User: The target is a KTSC domain-containing protein from Alphaproteobacteria, with this sequence: MVWLDSEAIARAEYDGEDATLFIWFRGNERPYAYYAVPEEIFHALCEAESKGRFVQEHIIDRYQYAPP
The starting antibody Fv, numbered sequentially along each chain, is: VH: EVQLVESGGGLVQPDGSLRLSCAVSGYSDFSKLALNWIRQAPGKGLEWVASVTMAGILLYNPSVKGRITISRDDSKNTFYLQMNSLRAEDTAVYYCARDDGAGRPLALDVWGQGTLVTVSS VL: DIQLTQSPSSLSASVGDRVTITCRASQSLSRHGNDLLNWYQQKPGKAPKLLIYAVSELDSGVPSRFSGSGSGTDFTLTISSLQPEDFATYYCQQYKSLRLTFGQGTKVEIK

In silico complex, binder last:
């Protein structure tokens, strides 16, 4: 579980057993679940200067997902 | 409309090999299609065999890992299931099925008609 | 792997009956407030057809007599008034794990 300093993204969590990346966008109580995400993508998100841009460029439209 | 058509089934000897095909039509971006192979032994339930995720990651049921390989040919809009070292328990109808990854992940909303693989005993 | 057990394995019912099929998971299918279970209908000689996704959401074109409910480890599929075209086998499927598993199926026969 990682709290992010980002205007668009409040929190991210990675489940290594299921390779699932959870992203809480600000204003949502429940996360988007992105499936089959390599763990290095989660680490890169945590290190990105702009978390919102990282998600837009590397996650959205790249992985199967469930909305909140 | 997205359509999936399996082919390549047939009768094969134990320890034999067979390659199944899943031809896809009606889909604009084949490279992002998530596909699953599901099999059903005669009179039995459904069993997941292998998947290609939207990101291109390959996943296998442990019961078939090492004997079965999934692959794709983007120029032919076709997925393949290479089956080696076949056993009697591999006798089944093999389906390919699409995962609607945009909001309904792993909900298999489009299925092919299936192709029968029979491993003689 | 997550095991799904359906009950009953088979049933016979009359047109108009209320039918309930249960699916029990070997571990909770809940994740962050969502339950991760789908239902399929399969008629003899045909491929399965998606019926319900996300526990309770009907797929397009599915009649409103079908409904799904449950949470955690216990889920149900209900047919409120059985019709002749509902003669089929029904499967639950979990997607909490990418290693998908299905219930063993429940065969619904019309008396």

Reply: Every structure and binding effect discussed here is a computational prediction, not a measurement.

User: The first trial mutates light Arg31 to Asp. Can that be regarded as beneficial for engaging the target?

Reply: No, it is predicted to be severely detrimental. In CDR-L1, Arg31 forms a salt bridge with target Asp18 and rests against Phe22. With Asp, no reliable complex emerges, plausibly because one negative charge now faces another. The starting design remains the parent sequence.

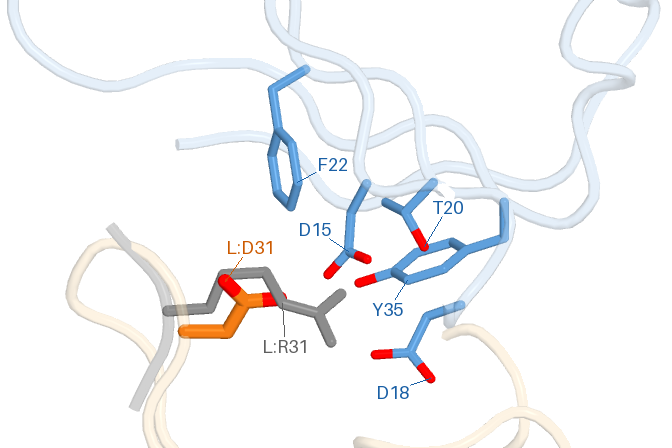
Light Arg31 to Asp near target Asp15, Asp18 and Phe22, with the old side chain gray, the new one orange and target residues blue. Dashes in these pictures mark polar contacts in a single prediction; only those that persist from model to model count as bonds in the text.

User: Do heavy Gly101 to Leu and light His32 to Ile together improve binding?

Reply: No, predicted binding is much worse. Gly101, in CDR-H3, makes a backbone-to-backbone hydrogen bond with target Tyr65. His32 hydrogen bonds to target Glu13 and nestles against Phe22, Trp24 and Pro31. The double mutant has no dependable placement, and this trial alone cannot divide the blame.

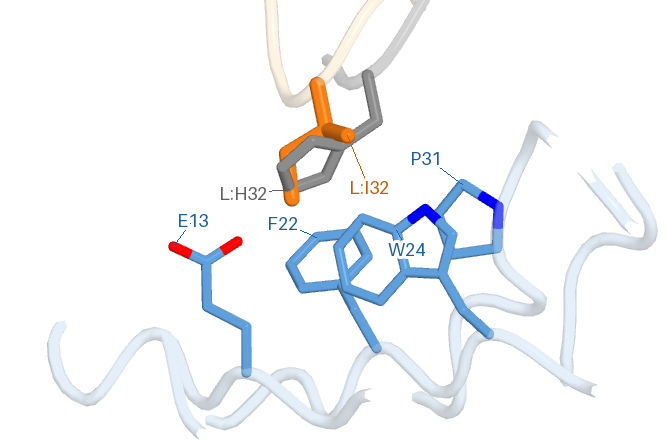
Light His32 to Ile near target Glu13, Phe22, Trp24 and Pro31.

User: Does heavy Gly101 to Leu alone favour or disfavour binding?

Reply: It disfavours binding in the model. The backbone bond disappears, Leu only grazes target Gln64 and Tyr65, and heavy Ile57 leaves target Pro38. The loop may need glycine's flexibility. Since the pair fares worse still, light His32 probably matters too.

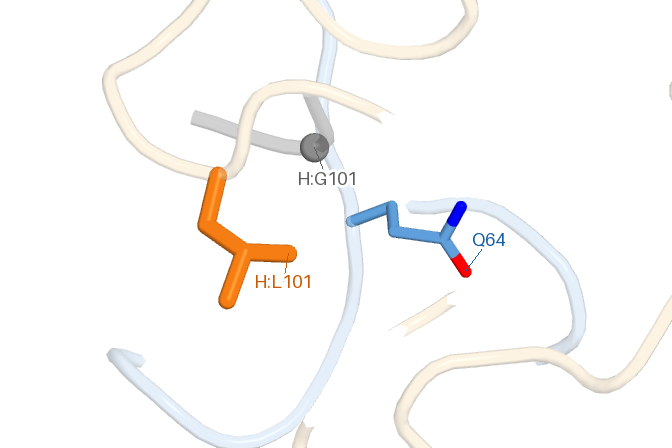
Heavy Gly101 to Leu beside target Gln64.

User: How does predicted affinity change with heavy Gly103 to Leu?

Reply: It falls. Gly103 also pairs its backbone with that of target Tyr65. Leu loses that bond and merely brushes target Pro67, while heavy Met54 loses target Asp61. A bulky side chain seems to hinder the close approach of the two backbones.

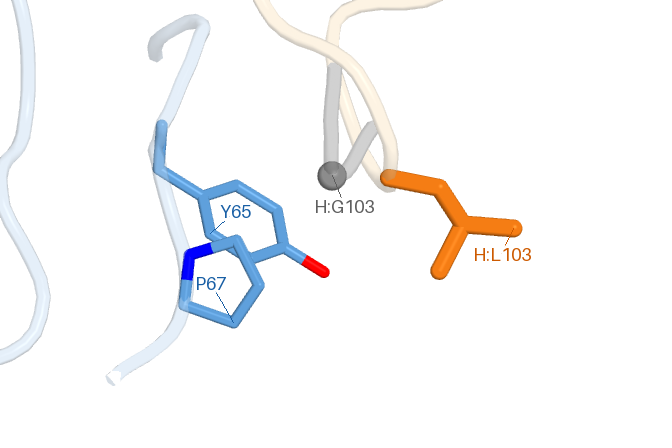
Heavy Gly103 to Leu near target Tyr65 and Pro67.

User: Is light Leu98 to Val beneficial?

Reply: No, it is predicted to be inconsequential, and the parent sequence stays. Both side chains at this CDR-L3 position sit against target Tyr35 and Ala36, so a smaller aliphatic group apparently suffices. Heavy Met54 loses target Asp61 and heavy Ile57 loses target Ala36, at no evident cost.

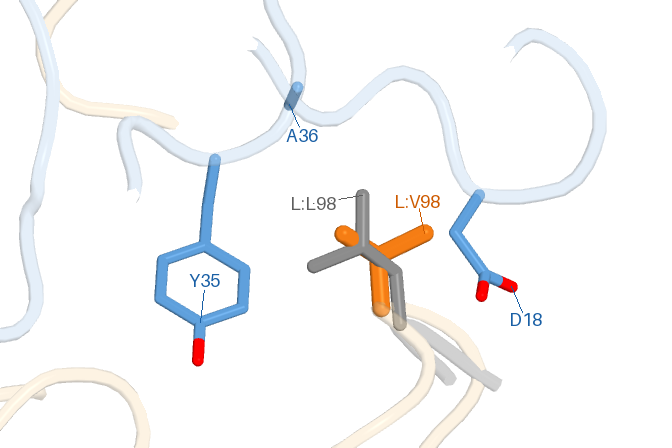
Light Leu98 to Val near target Tyr35 and Ala36.

User: Does light Arg31 to His improve binding?

Reply: No, it makes predicted binding worse. His keeps the contact with target Phe22 but not the salt bridge to Asp18, as might be expected of a shorter, mostly uncharged residue. Light Asn34 gains a hydrogen bond to the target's Pro67 backbone, but heavy Met54 and Gly101 both lose contacts.

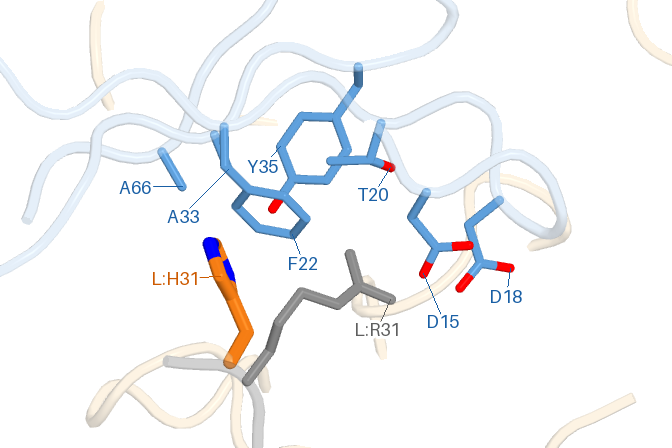
Light Arg31 to His near target Asp15, Asp18 and Phe22.

User: Comment on whether heavy Ala34 to Arg with heavy Gly101 to Ser favours binding.

Reply: The pair strongly disfavours predicted binding. Ala34, in CDR-H1, lies against target Gln64, next to the Tyr65 that Gly101 bonds with. The mutant cannot be placed with confidence. Arg may crowd the site or Ser may disturb the loop, but the effects are not separable.

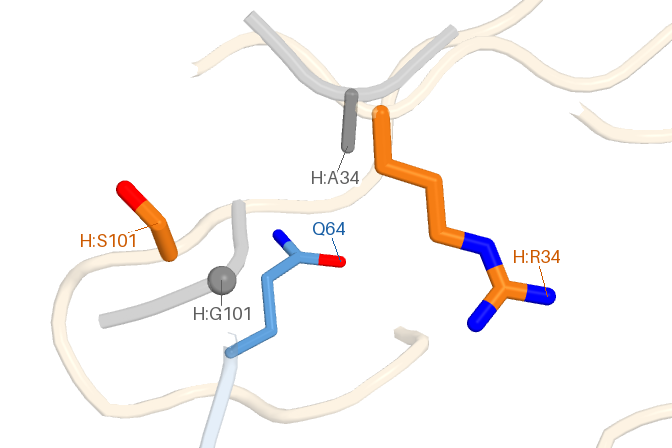
Heavy Ala34 to Arg and Gly101 to Ser near target Gln64.

User: Describe the change in predicted affinity from heavy Asp99 to Asn with heavy Gly101 to Pro.

Reply: Predicted affinity drops. Asn preserves Asp99's hydrogen bond to target Gln64, whereas Pro101 makes no lasting contact, and heavy Met54 loses target Asp61. Proline is rigid and lacks a backbone NH, making it the likelier culprit, though the lost charge at 99 could contribute.

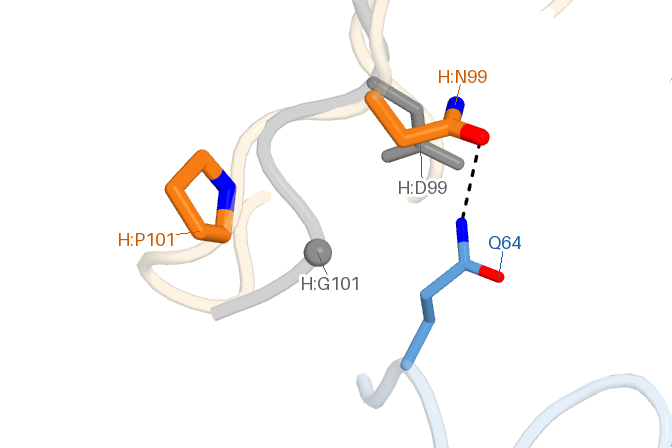
Heavy Asp99 to Asn and Gly101 to Pro near target Gln64.

User: Can heavy Ala102 to Tyr with light Asn34 to His be regarded as beneficial?

Reply: Yes, the pair is predicted to be beneficial and becomes the parent sequence. Asn34 hydrogen bonds to target Arg30; His instead bonds to the Pro31 backbone and lies against Ala33 and Ala66. Tyr102 touches target Tyr65 more lightly than Ala does, and heavy Gly101 loses its backbone bond. Meanwhile, light Arg31 gains a salt bridge to target Asp15 and a hydrogen bond to Thr20. His34's ring looks useful, but neither mutation can be credited alone.

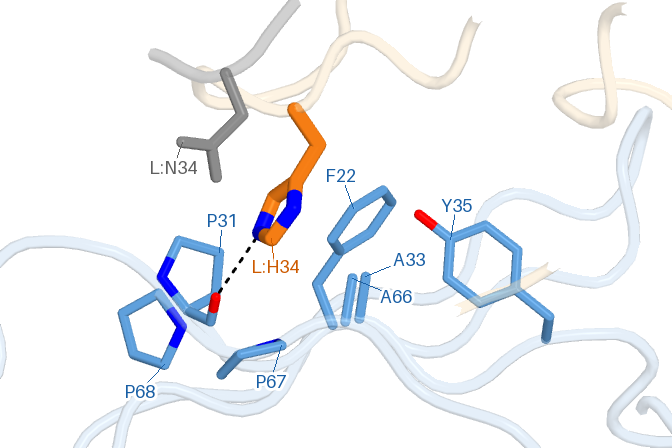
Light Asn34 to His near target Pro31, Ala33 and Ala66.

User: Does light Ser97 to Lys improve binding?

Reply: No, modelled binding gets worse. Ser hardly reaches target Asp18, while Lys forms salt bridges with both Glu17 and Asp18. In the heavy chain, Pro105 gains contacts as Leu106 and Met54 lose some. These changes do not clearly explain the decline; exposed salt bridges may simply add little.

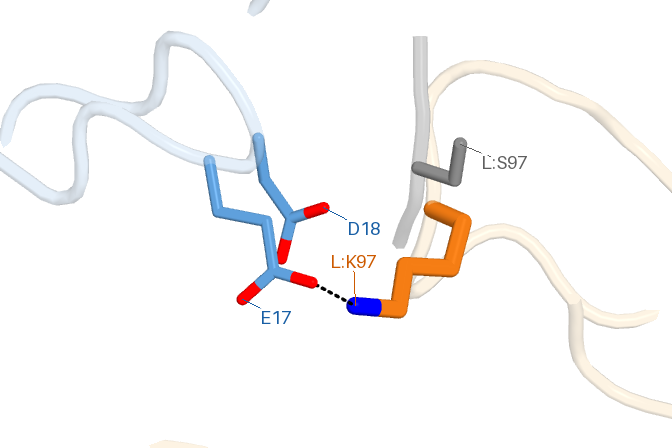
Light Ser97 to Lys beside target Glu17 and Asp18.

User: Does light Leu98 to Trp favour or disfavour binding?

Reply: It is predicted to disfavour binding heavily. Leu rests on target Ala36, but Trp leaves it and only skims Asp18 and Ala19. Light His34 picks up target Arg30 and Pro68, while heavy Met54 loses Asp61 and Arg62. Given that Val is tolerated, the large ring probably shifts the whole interface.

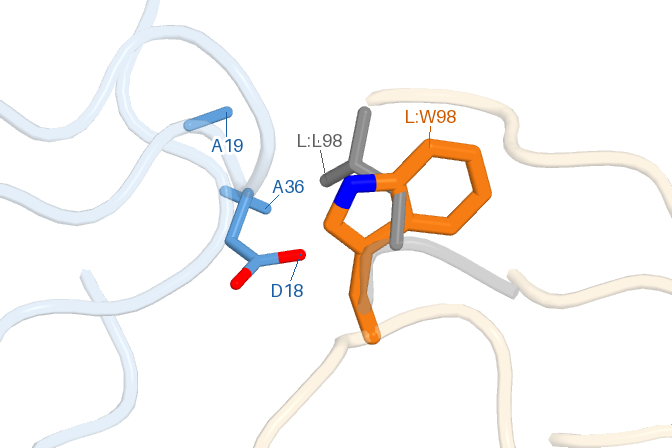
Light Leu98 to Trp near target Asp18, Ala19 and Ala36.

User: What happens to predicted affinity with light Tyr95 to Phe?

Reply: It rises, and this mutation joins the parent sequence. Tyr95, in CDR-L3, makes only glancing contact with target Tyr35 and Gln64, whereas Phe settles against Tyr35. Heavy Gly101 and Gly103 regain their backbone bonds to target Tyr65, although light Arg31 loses target Thr20. Removing the hydroxyl may allow a closer fit.

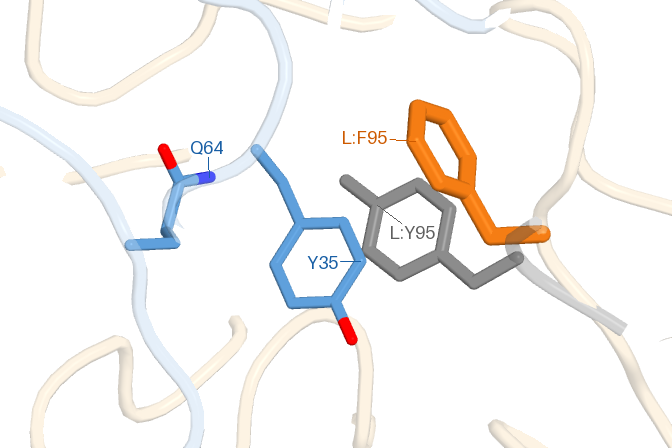
Light Tyr95 to Phe near target Tyr35 and Gln64.

User: Is light Arg31 to Tyr beneficial?

Reply: No, the prediction is highly detrimental. Arg31 now bridges target Asp15 and Asp18 while touching Phe22, and with Tyr no trustworthy complex is found. Together with the Asp and His results, this suggests the acidic patch wants a long, positive side chain.

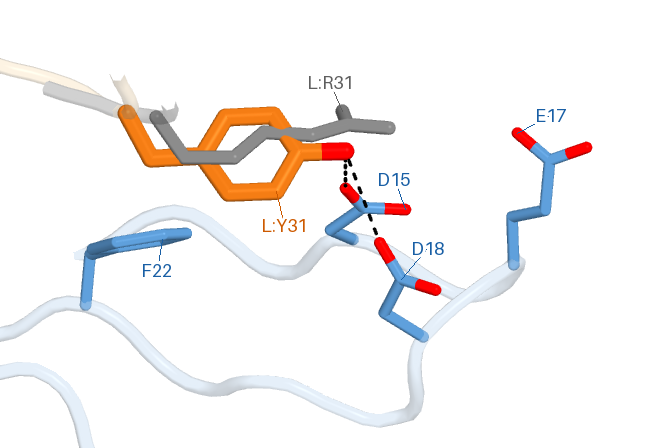
Light Arg31 to Tyr near target Asp15, Asp18 and Phe22.

User: Does heavy Met54 to Gln improve binding?

Reply: No, it makes predicted binding far worse. Met54, in CDR-H2, lies across target Arg62, Tyr63 and Gln64, and its backbone bonds to Gln64. Gln retains contact with Gln64 and bonds to the Arg62 backbone, but gives up Tyr63. Heavy Tyr102 and Pro105 also lose target Tyr65. A polar amide seems a poor substitute for methionine's nonpolar surface.

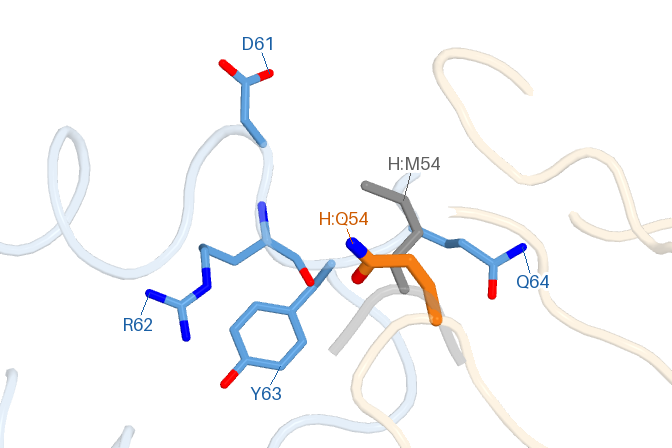
Heavy Met54 to Gln beside target Arg62, Tyr63 and Gln64.

User: Comment on whether light Leu36 to Asp favours binding.

Reply: It strongly favours predicted binding and enters the parent sequence. Leu36, in CDR-L1, simply rests against target Tyr35; Asp keeps that contact and adds a hydrogen bond, plausibly to the tyrosine hydroxyl. Light Arg31 recovers target Thr20 but loses its salt bridge to Asp18, so that particular pairing appears dispensable.

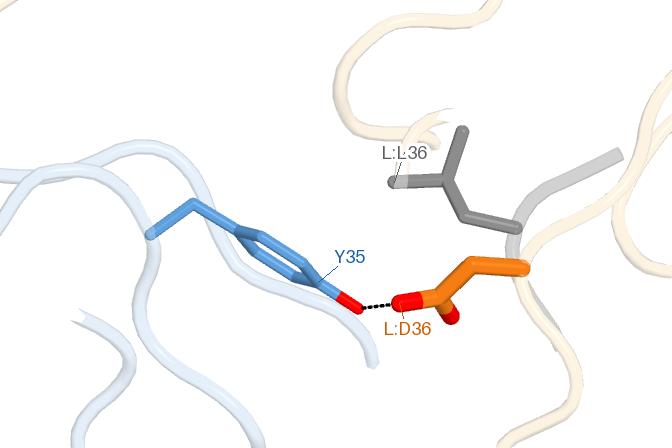
Light Leu36 to Asp beside target Tyr35.

User: Describe the change in predicted affinity from heavy Thr53 to Met with light Asp36 to Ser.

Reply: Predicted affinity holds steady, and the parent sequence is retained. Met53 touches target Ala36, as Thr does, and heavy Ile57 joins it there. Ser36 loses the hydrogen bond and scarcely meets target Tyr35, which heavy Leu106 also leaves. Either Met compensates, or Asp's advantage comes partly from replacing Leu with something small and polar.

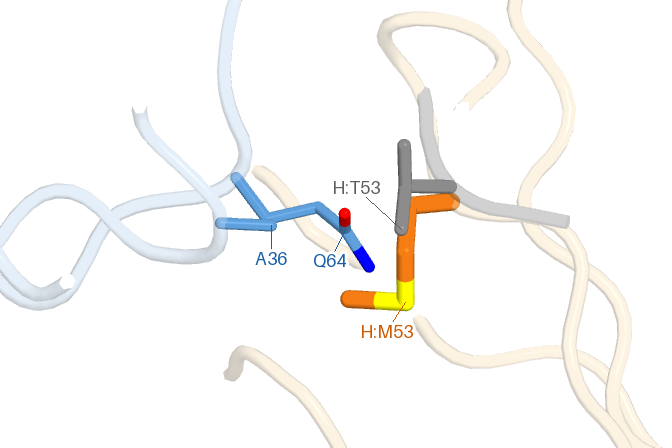
Heavy Thr53 to Met near target Ala36 and Gln64.

User: Which design is best overall?

Reply: The one carrying heavy Ala102 to Tyr and light Asn34 to His, Leu36 to Asp and Tyr95 to Phe. It is predicted to bind far better than the start, with a confidently modelled interface.
Its sequence is: VH: EVQLVESGGGLVQPDGSLRLSCAVSGYSDFSKLALNWIRQAPGKGLEWVASVTMAGILLYNPSVKGRITISRDDSKNTFYLQMNSLRAEDTAVYYCARDDGYGRPLALDVWGQGTLVTVSS VL: DIQLTQSPSSLSASVGDRVTITCRASQSLSRHGHDDLNWYQQKPGKAPKLLIYAVSELDSGVPSRFSGSGSGTDFTLTISSLQPEDFATYYCQQFKSLRLTFGQGTKVEIK

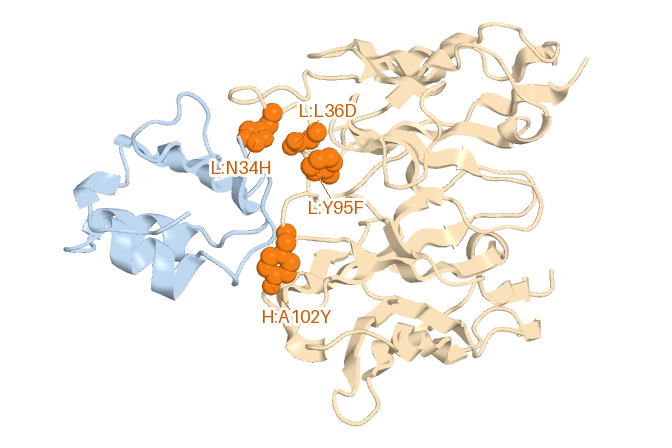
The final complex, with the target pale blue, the binder pale orange and the mutated side chains as orange spheres.

User: What does this target want from a binder?

Reply: Along the target's loop from Asp61 to Ala66, the predictions favour nonpolar Met at heavy 54, a hydrogen-bonding partner for target Gln64 at heavy 99, and glycines at heavy 101 and 103 for backbone pairing with target Tyr65.

On the target's strands, they favour Arg at light 31, reaching Asp15, Thr20 and Phe22, and His at light 32, meeting Glu13 and Trp24. His at light 34 is supported only in combination with Tyr at heavy 102. Around target Tyr35 and Ala36, they favour Phe at light 95, a small polar residue such as Asp at light 36, and a modest aliphatic one at light 98, alongside heavy Pro105 and Leu106.

They argue against replacing those glycines, removing the positive charge at light 31, or placing Gln at heavy 54 or Trp at light 98. Lys at light 97 shows that extra salt bridges do not guarantee better predicted binding.